Q: A glutamate juts from a strand of bacterial leucine-responsive regulatory protein, beside a partly hydrophobic helical surface. What does a minibinder need to fit there?

The target: MRTLDETDLRILRAMQSDGALSVTEIAERAGISQSPCSRRIASLQNDGIIKGKRTMLDRRKLGFDTLVIVRIKLVSHEAENLEKFKQAVRKIPEIQIALLVLGDFDFYLRMIVEDIEHYQRLLQDQLVTLPGVREMQSSVILEVVKDTNALPI

The starting binder: MAEEIEDQLLRIAARLLKRLADRLIVPVVRYDPNGDPQLVVYRYADEEEYARRAAESERQIEEALRRRR

Backbone model:
Amino acid sequence: MRTLDETDLRILRAMQSDGALSVTEIAERAGISQSPCSRRIASLQNDGIIKGKRTMLDRRKLGFDTLVIVRIKLVSHEAENLEKFKQAVRKIPEIQIALLVLGDFDFYLRMIVEDIEHYQRLLQDQLVTLPGVREMQSSVILEVVKDTNALPI
Amino acid sequence: MAEEIEDQLLRIAARLLKRLADRLIVPVVRYDPNGDPQLVVYRYADEEEYARRAAESERQIEEALRRRR
Repeated sequence: MRTLDETDLRILRAMQSDGALSVTEIAERAGISQSPCSRRIASLQNDGIIKGKRTMLDRRKLGFDTLVIVRIKLVSHEAENLEKFKQAVRKIPEIQIALLVLGDFDFYLRMIVEDIEHYQRLLQDQLVTLPGVREMQSSVILEVVKDTNALPI
Repeated sequence: MAEEIEDQLLRIAARLLKRLADRLIVPVVRYDPNGDPQLVVYRYADEEEYARRAAESERQIEEALRRRR
């Protein structure tokens, strides 16, 4: 069981705020010298607390102007059919998030496309062929008010 | 701008209704309590129910497009 102390939390907060910080800069923010900071980071990585880094891209500058929330109800919750649906979803790069949820719908998807005409083609060619779909509701996202991966530590 | 999105979804639903007919899939534009449009796609197993629902959707789409122009 991994126990984090306050110095570990300062390191993690620094790294979440700016993924480009050097070890020297992280150490300064954590209030320790570089050598113990480097060892703590390695320990956090080895324990799987730090899972990696991702480059953040501006979707509009790359022509991805439209986000869609898709709610899906399946005809059956049999394990084999559920797994077939999950595998099909994993292969569609326009699906950024896929969540199995409790409630009136079984899955929530967040999708990114160039525009609504691209969504039509994606729906026609790929989404309607997803196994076991009874119903699919598509809602165009009007505004992203907040979108963060930061943990509240 | 909501009118622009509604118009786009109606045109998409009309096109999909034709293109997906052999798969017994009916696209519909529905409105939530705030009046905001959503594209909803239903899959049917029964051809008679599909035919009824597809005709219903086609009329709804044509009427909605006619009201807009």

A: All structures and binding effects here are computed, not measured. The binder pairs its second strand with target residues R134 to S138, which include that glutamate, E135, and lays its first helix across I116, Q120, Q124 and V128. Numbers up to 69 refer here to the binder, higher ones to the target. Each variant builds on the baseline, the best design so far.

Q: Q8 and I12 touch I116, I12 also meets Q120, R23 grazes the target, and L39 pairs with S138. Can I order Q8D+I12V+R23Y+L39R without expecting to lose binding?

A: No, predicted binding drops sharply. No reliable pose emerges, so contacts cannot identify the cause.

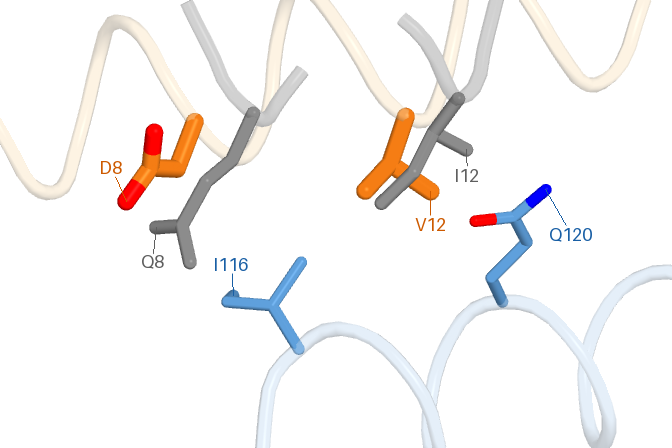
I12V and Q8D near I116 and Q120, with old side chains gray, new ones orange and target residues blue. Here and below, any dashes link polar atoms that lie close in one sampled model; a bond that most other predictions lack is treated as absent in the text.

Q: I25 touches V128, R30 forms a salt bridge with E135, Q38 hydrogen-bonds to S139, and loop residue P33 has no steady partner. Does I25V+R30E+P33E+Q38H sacrifice predicted strength?

A: Yes, modelled strength falls. The pose shifts, none of the new residues holds a contact, and L39 loses its backbone bond. Reversing a charge beside E135 may cause repulsion.

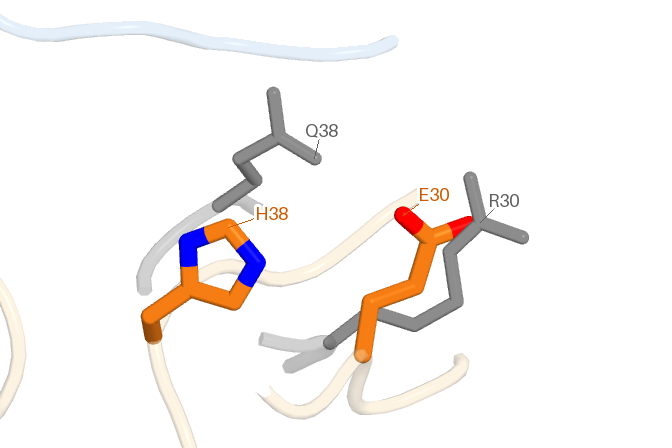
Q38H and R30E, with the old binder overlaid on the new pose and no target residue close enough to draw.

Q: R30 pairs with E135, while R43 bonds to the backbones of V128 and R134. Does R30N+R43V strengthen or weaken the modelled complex?

A: Neither, by prediction. The salt bridge disappears, while V43 keeps the R134 bond and rests against V133 and R134. That packing may offset the lost polar contacts. The baseline stays.

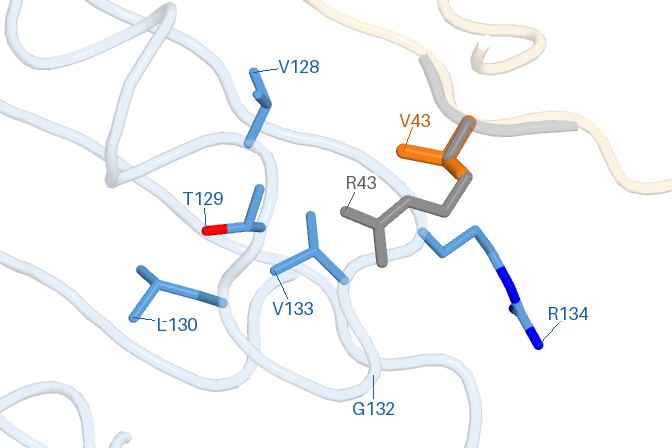
R43V among V128, T129, V133 and R134.

Q: On the helix, L16 touches Q120 and Q124, and R19 bonds to Q124; L39 and R43 pair with the target strand. Is L16I+R19K+L39I+R43V a predicted affinity gain?

A: No, computed affinity falls steeply. Strand pairing survives, but I16 moves to L123, K19 only brushes Q124, and L9 and L20 lose I116 and V128, respectively. Since R43V is tolerated in the previous variant, the other edits look more suspect.

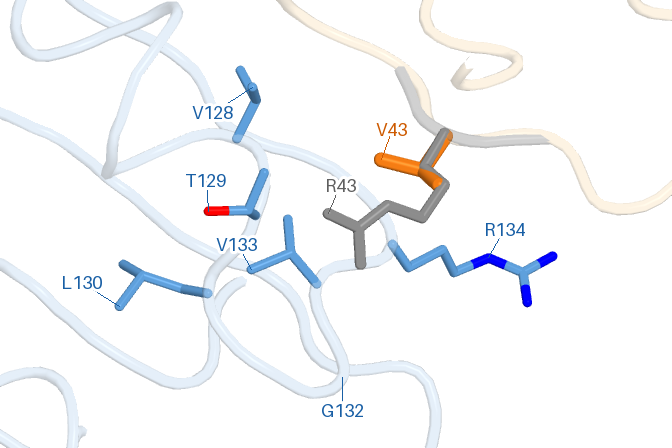
R43V beside V128, V133 and R134.

Q: I5 touches V140, and L123 meets V41, which pairs with M136. Can I order I5W+V41L and expect binding to hold?

A: Yes, predicted binding improves, making this the baseline. W5 reaches both I116 and V140, while L41 keeps the M136 bond without the L123 contact. Extra hydrophobic bulk may help, though neither edit is isolated.

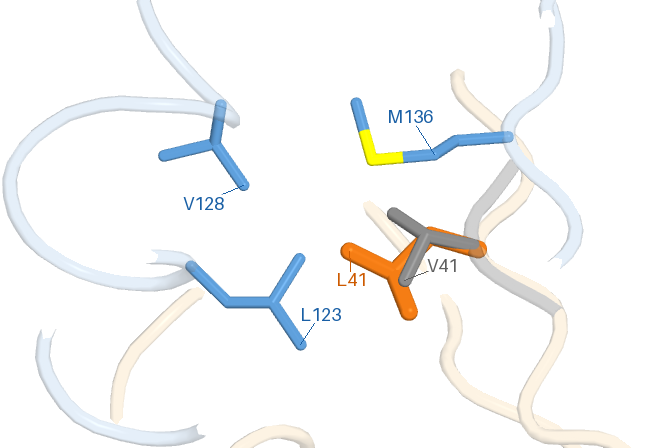
V41L near L123, V128 and M136.

Q: W5 covers I116 and V140, I12 meets I116 and Q120, R23 touches V128, and Q38 bonds to S139. Does W5I+I12V+R23L+Q38H sacrifice modelled strength?

A: No, predicted strength improves, and all four edits carry forward. I5 and V12 give up I116, but H38 keeps the S139 bond and adds packing on Q137. That ring contact may help, as may a nonpolar L23 against V128.

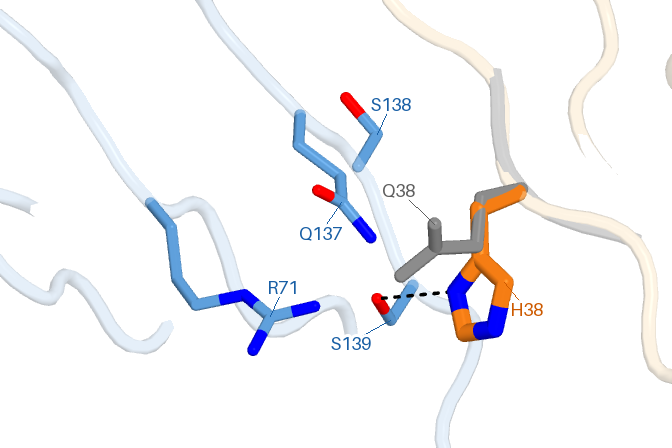
Q38H with R71, Q137, S138 and S139.

Q: Along the helix, Q8 touches I116, L16 touches Q120, L20 meets Q124 and V128, and L23 meets V128. Does Q8F+L16R+L20F+L23A strengthen or weaken the predicted complex?

A: It weakens the modelled complex greatly. F8 adds E117, but R16 and A23 hold no contacts, F20 keeps only V128, and R19 loses its Q124 bond. Removing two leucines probably undermines the helix's hydrophobic face.

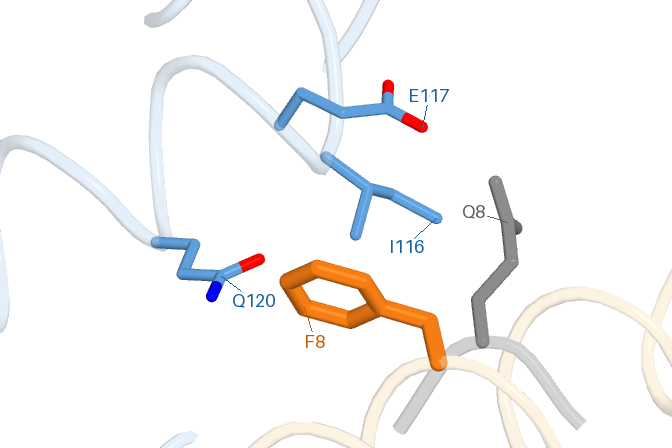
Q8F beside I116, E117 and Q120.

Q: R19 bonds to Q124, H38 to S139, L39 to S138, and R43 to V128, V133 and R134. Should R19Y+H38N+L39Q+R43F gain affinity?

A: No, predicted affinity is far lower, with no dependable pose. Changing several hydrogen-bonding side chains together could be responsible, but that is a guess.

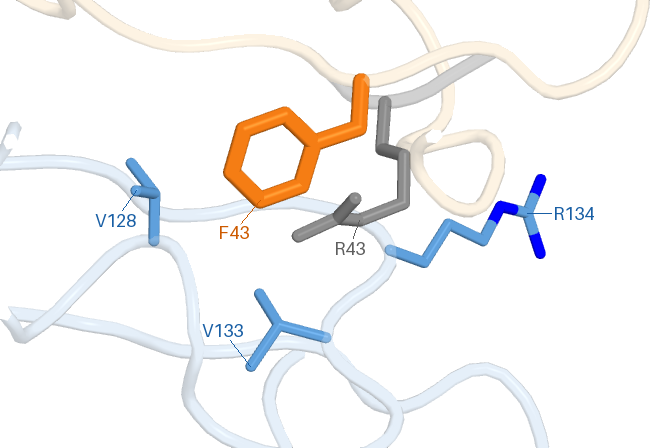
R43F overlaid on the baseline pose, near V128, V133 and R134.

Q: Q8 rests on I116, and L41 pairs with M136. Is Q8S+L41M safe to order, as far as predicted binding goes?

A: No, expected binding drops heavily. The binder cannot be placed with confidence, leaving either edit a possible cause.

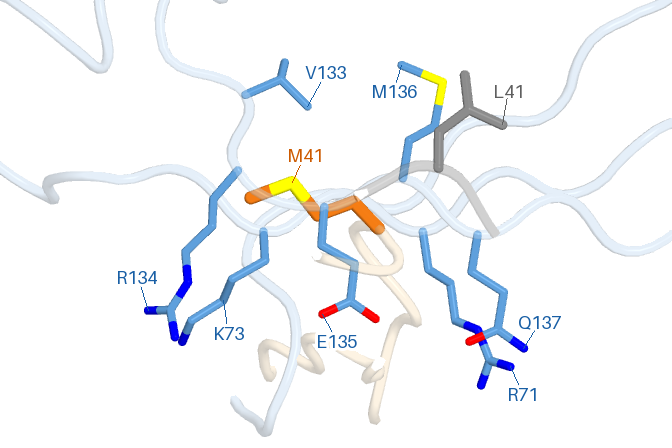
L41M overlaid on the baseline pose, near R134, E135 and M136.

Q: L9 grazes V140, and L39 pairs with S138. Does L9M+L39M sacrifice computed strength?

A: Yes, the predicted loss is large. M9 packs against V140 and M39 keeps the backbone bond, so the contacts don't explain it. Flexible methionine may fit less snugly than leucine.

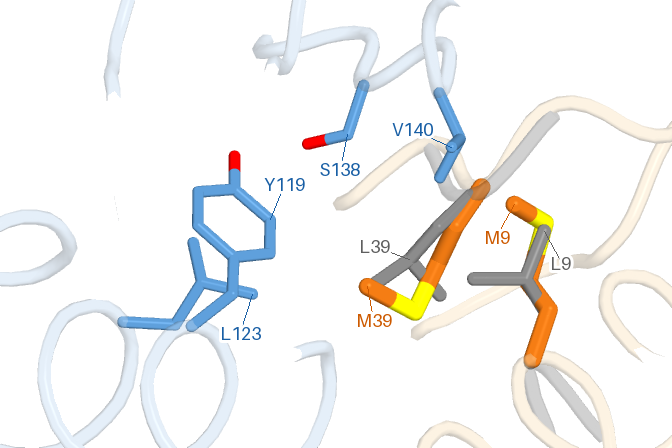
L39M and L9M among Y119, L123, S138 and V140.

Q: L9 skims V140, L20 meets Q124 and V128, and L39 and L41 pair with the target strand. Would L9A+L20V+L39M+L41M strengthen or weaken the complex?

A: The prediction is a much weaker complex with no trustworthy pose. Smaller helix residues may leave gaps, and both methionines also appear in earlier steep losses.

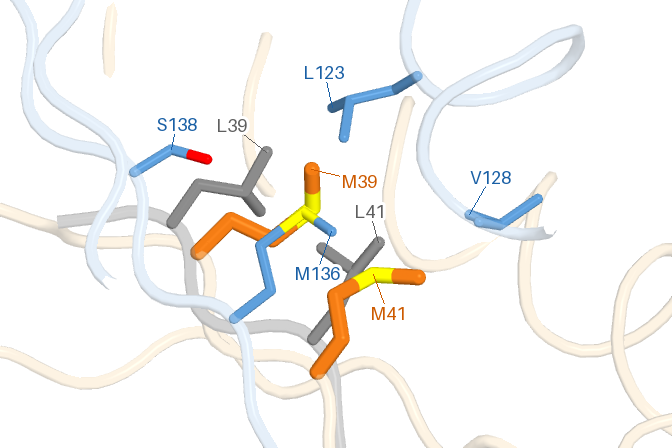
L41M and L39M with L123, V128, M136 and S138.

Q: A2 has no steady partner, L9 grazes V140, L20 touches Q124 and V128, and Y42 lies against E135. Is A2I+L9F+L20F+Y42R expected to gain affinity?

A: Yes, computed affinity improves, and this becomes the baseline. R42 forms a salt bridge with E135, F9 settles on V140, F20 keeps both partners, and I2 brushes L142. Charge pairing and fuller packing plausibly outweigh R19's lost bond to Q124, though no single edit can take the credit.

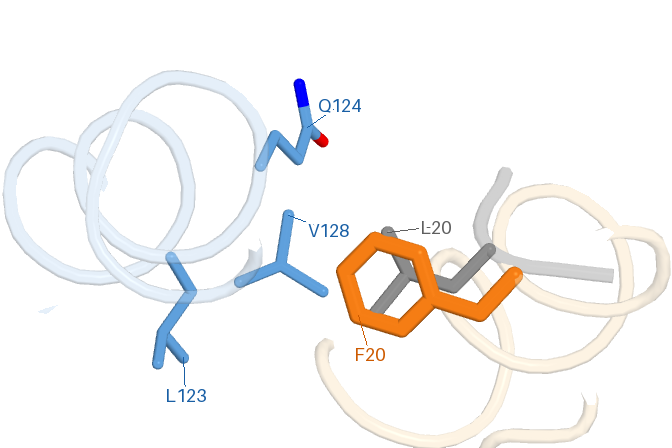
L20F beside L123, Q124 and V128.

Q: A14, Y31 and I61 make no lasting target contact, while L41 pairs with M136. Can I order A14L+Y31F+L41S+I61T without a predicted loss?

A: No, modelled binding falls sharply. S41 keeps the backbone bond, the other three remain unengaged, and F20 loses Q124. Serine may be too small and polar here, or the other edits may disturb the binder's fold.

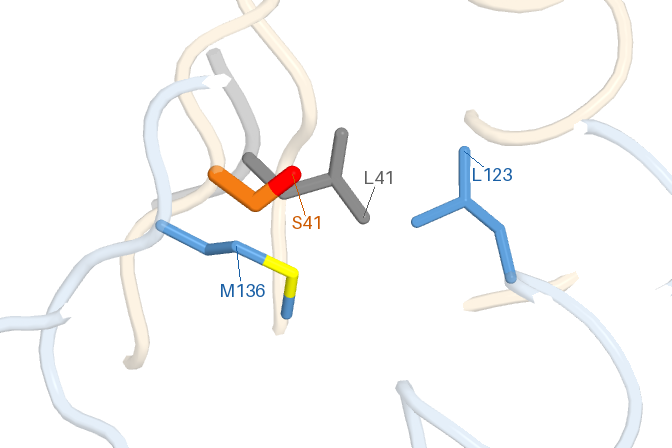
L41S near L123 and M136.

Q: Neither P33 in the loop nor R53 in the second helix steadily touches the target. Does P33E+R53A sacrifice predicted strength?

A: No, computed strength is preserved, probably because both positions stay out of the interface. The baseline is unchanged.

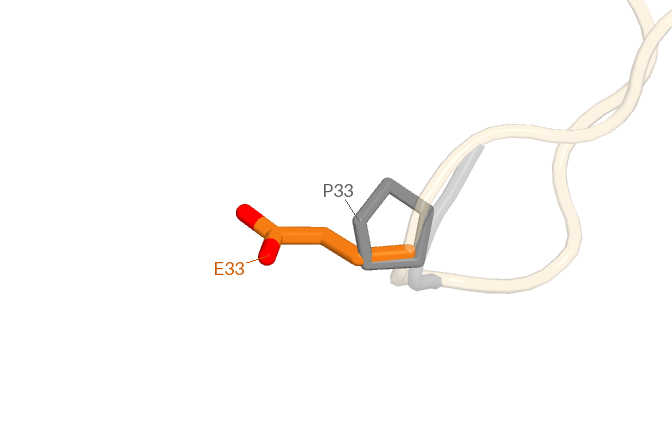
P33E, with no target residue close enough to draw.

Q: F9 touches V140, R15 bonds to Q120, R19 grazes Q124 and D125, and R30 bonds to Q137. Does F9W+R15K+R19V+R30V strengthen or weaken the modelled complex?

A: It is predicted to do neither, so the baseline stands. W9 spreads over I116, Y119, S138 and V140, K15 touches Q120, V19 touches Q124, and V30 loses contact. Broader packing may balance the lost hydrogen bonds.

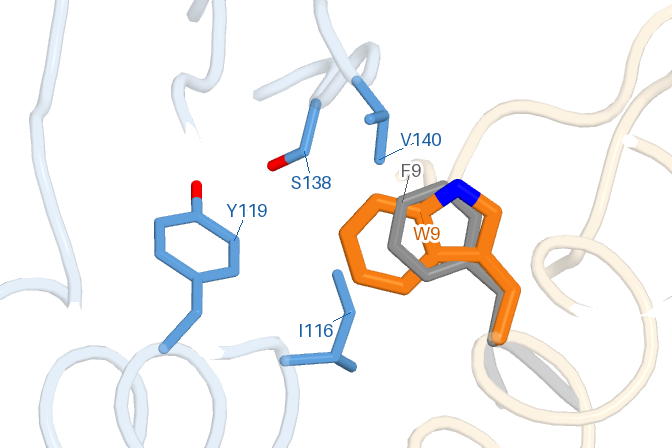
F9W among I116, Y119, S138 and V140.

Q: E3 and R68 lack steady partners, F20 meets Q124 and V128, and H38 meets Q137 and S139. Does E3R+F20L+H38Q+R68L raise predicted affinity?

A: No, computed affinity is about the same, and the edits are not kept. L20 retains V128, and Q38 bonds to S139. Some packing goes, but R19 regains its Q124 bond, perhaps compensating.

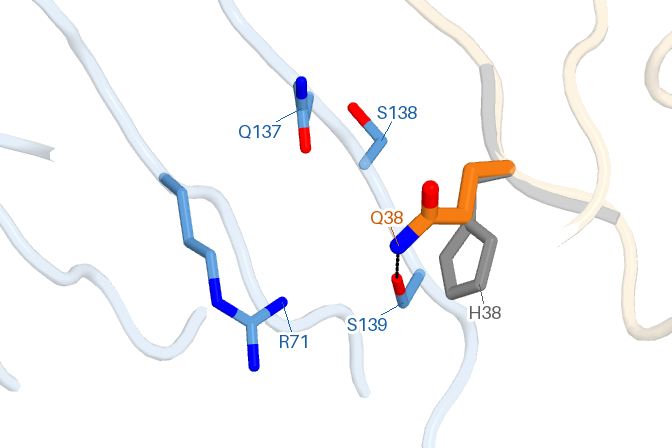
H38Q with R71, Q137, S138 and S139.

Q: I5 touches V140, V40 touches E135 and Q137, and L39 and L41 make backbone bonds. Can I order I5V+L39A+V40M+L41M and expect to keep binding?

A: No, predicted binding drops steeply, and no pose is convincing. Changing three consecutive strand residues may spoil the pairing.

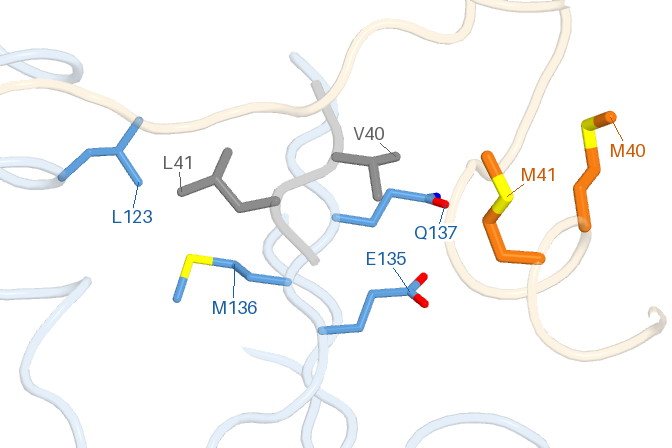
L41M and V40M overlaid on the baseline pose, near L123, E135, M136 and Q137.

Q: R19 skims Q124 and D125, while R30, H38 and V40 share Q137, with H38 also on S139 and V40 on E135. Does R19N+R30Y+H38T+V40L sacrifice modelled strength?

A: Yes, predicted strength declines. T38 bonds to Q137 and touches S139, but Y30 only grazes Q137, L40 keeps just E135, and N19 hardly reaches Q124. Looser packing around Q137 may be the cost.

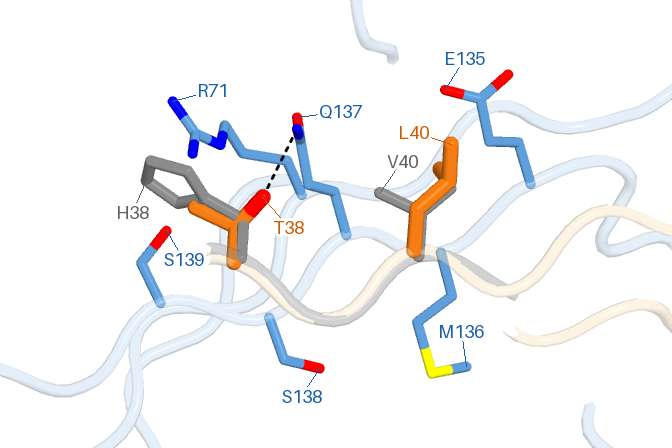
H38T and V40L near E135, Q137 and S139.

Q: Which design comes out best overall?

A: The one carrying A2I+L9F+I12V+L20F+R23L+Q38H+V41L+Y42R. It is predicted to bind far better than the start, with a confidently modelled interface.

Its sequence: MIEEIEDQFLRVAARLLKRFADLLIVPVVRYDPNGDPHLVLRRYADEEEYARRAAESERQIEEALRRRR

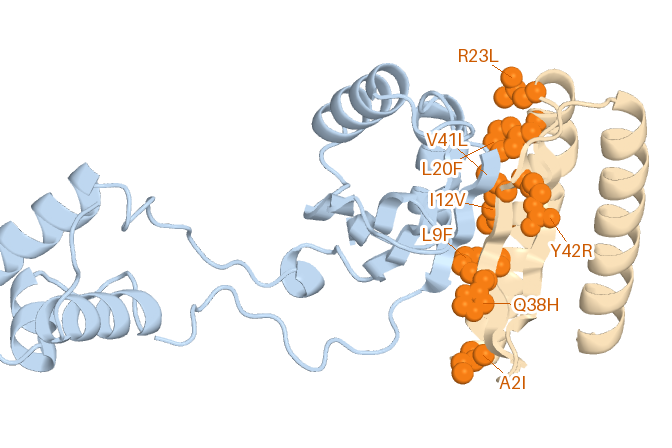
The whole final complex, with the target pale blue, the binder pale orange and side chains that differ from the start as orange spheres.

Q: What does this target want from a binder?

A: The predictions favor a strand whose backbone pairs at 39, 41 and 43 with target S138, M136 and R134. They favor leucine at 39 and 41, compact valine at 40, arginine at 42 facing E135, and histidine or glutamine at 38 to bond with S139.

On the helix, they favor hydrophobic side chains at 5 and 9 against V140, and at 16, 20 and 23 across L123, Q124 and V128, with Q8 on I116 and R15 bonding to Q120. Positions 33 and 53 look tolerant.

They argue against replacing L39 or Q8, putting methionine or serine at 41, stripping leucines from the helix face, or placing an acid near E135. Those warnings all come from combined edits, but the broader lesson recurs: intact backbone bonds do not preserve predicted binding unless the surrounding side chains also fit.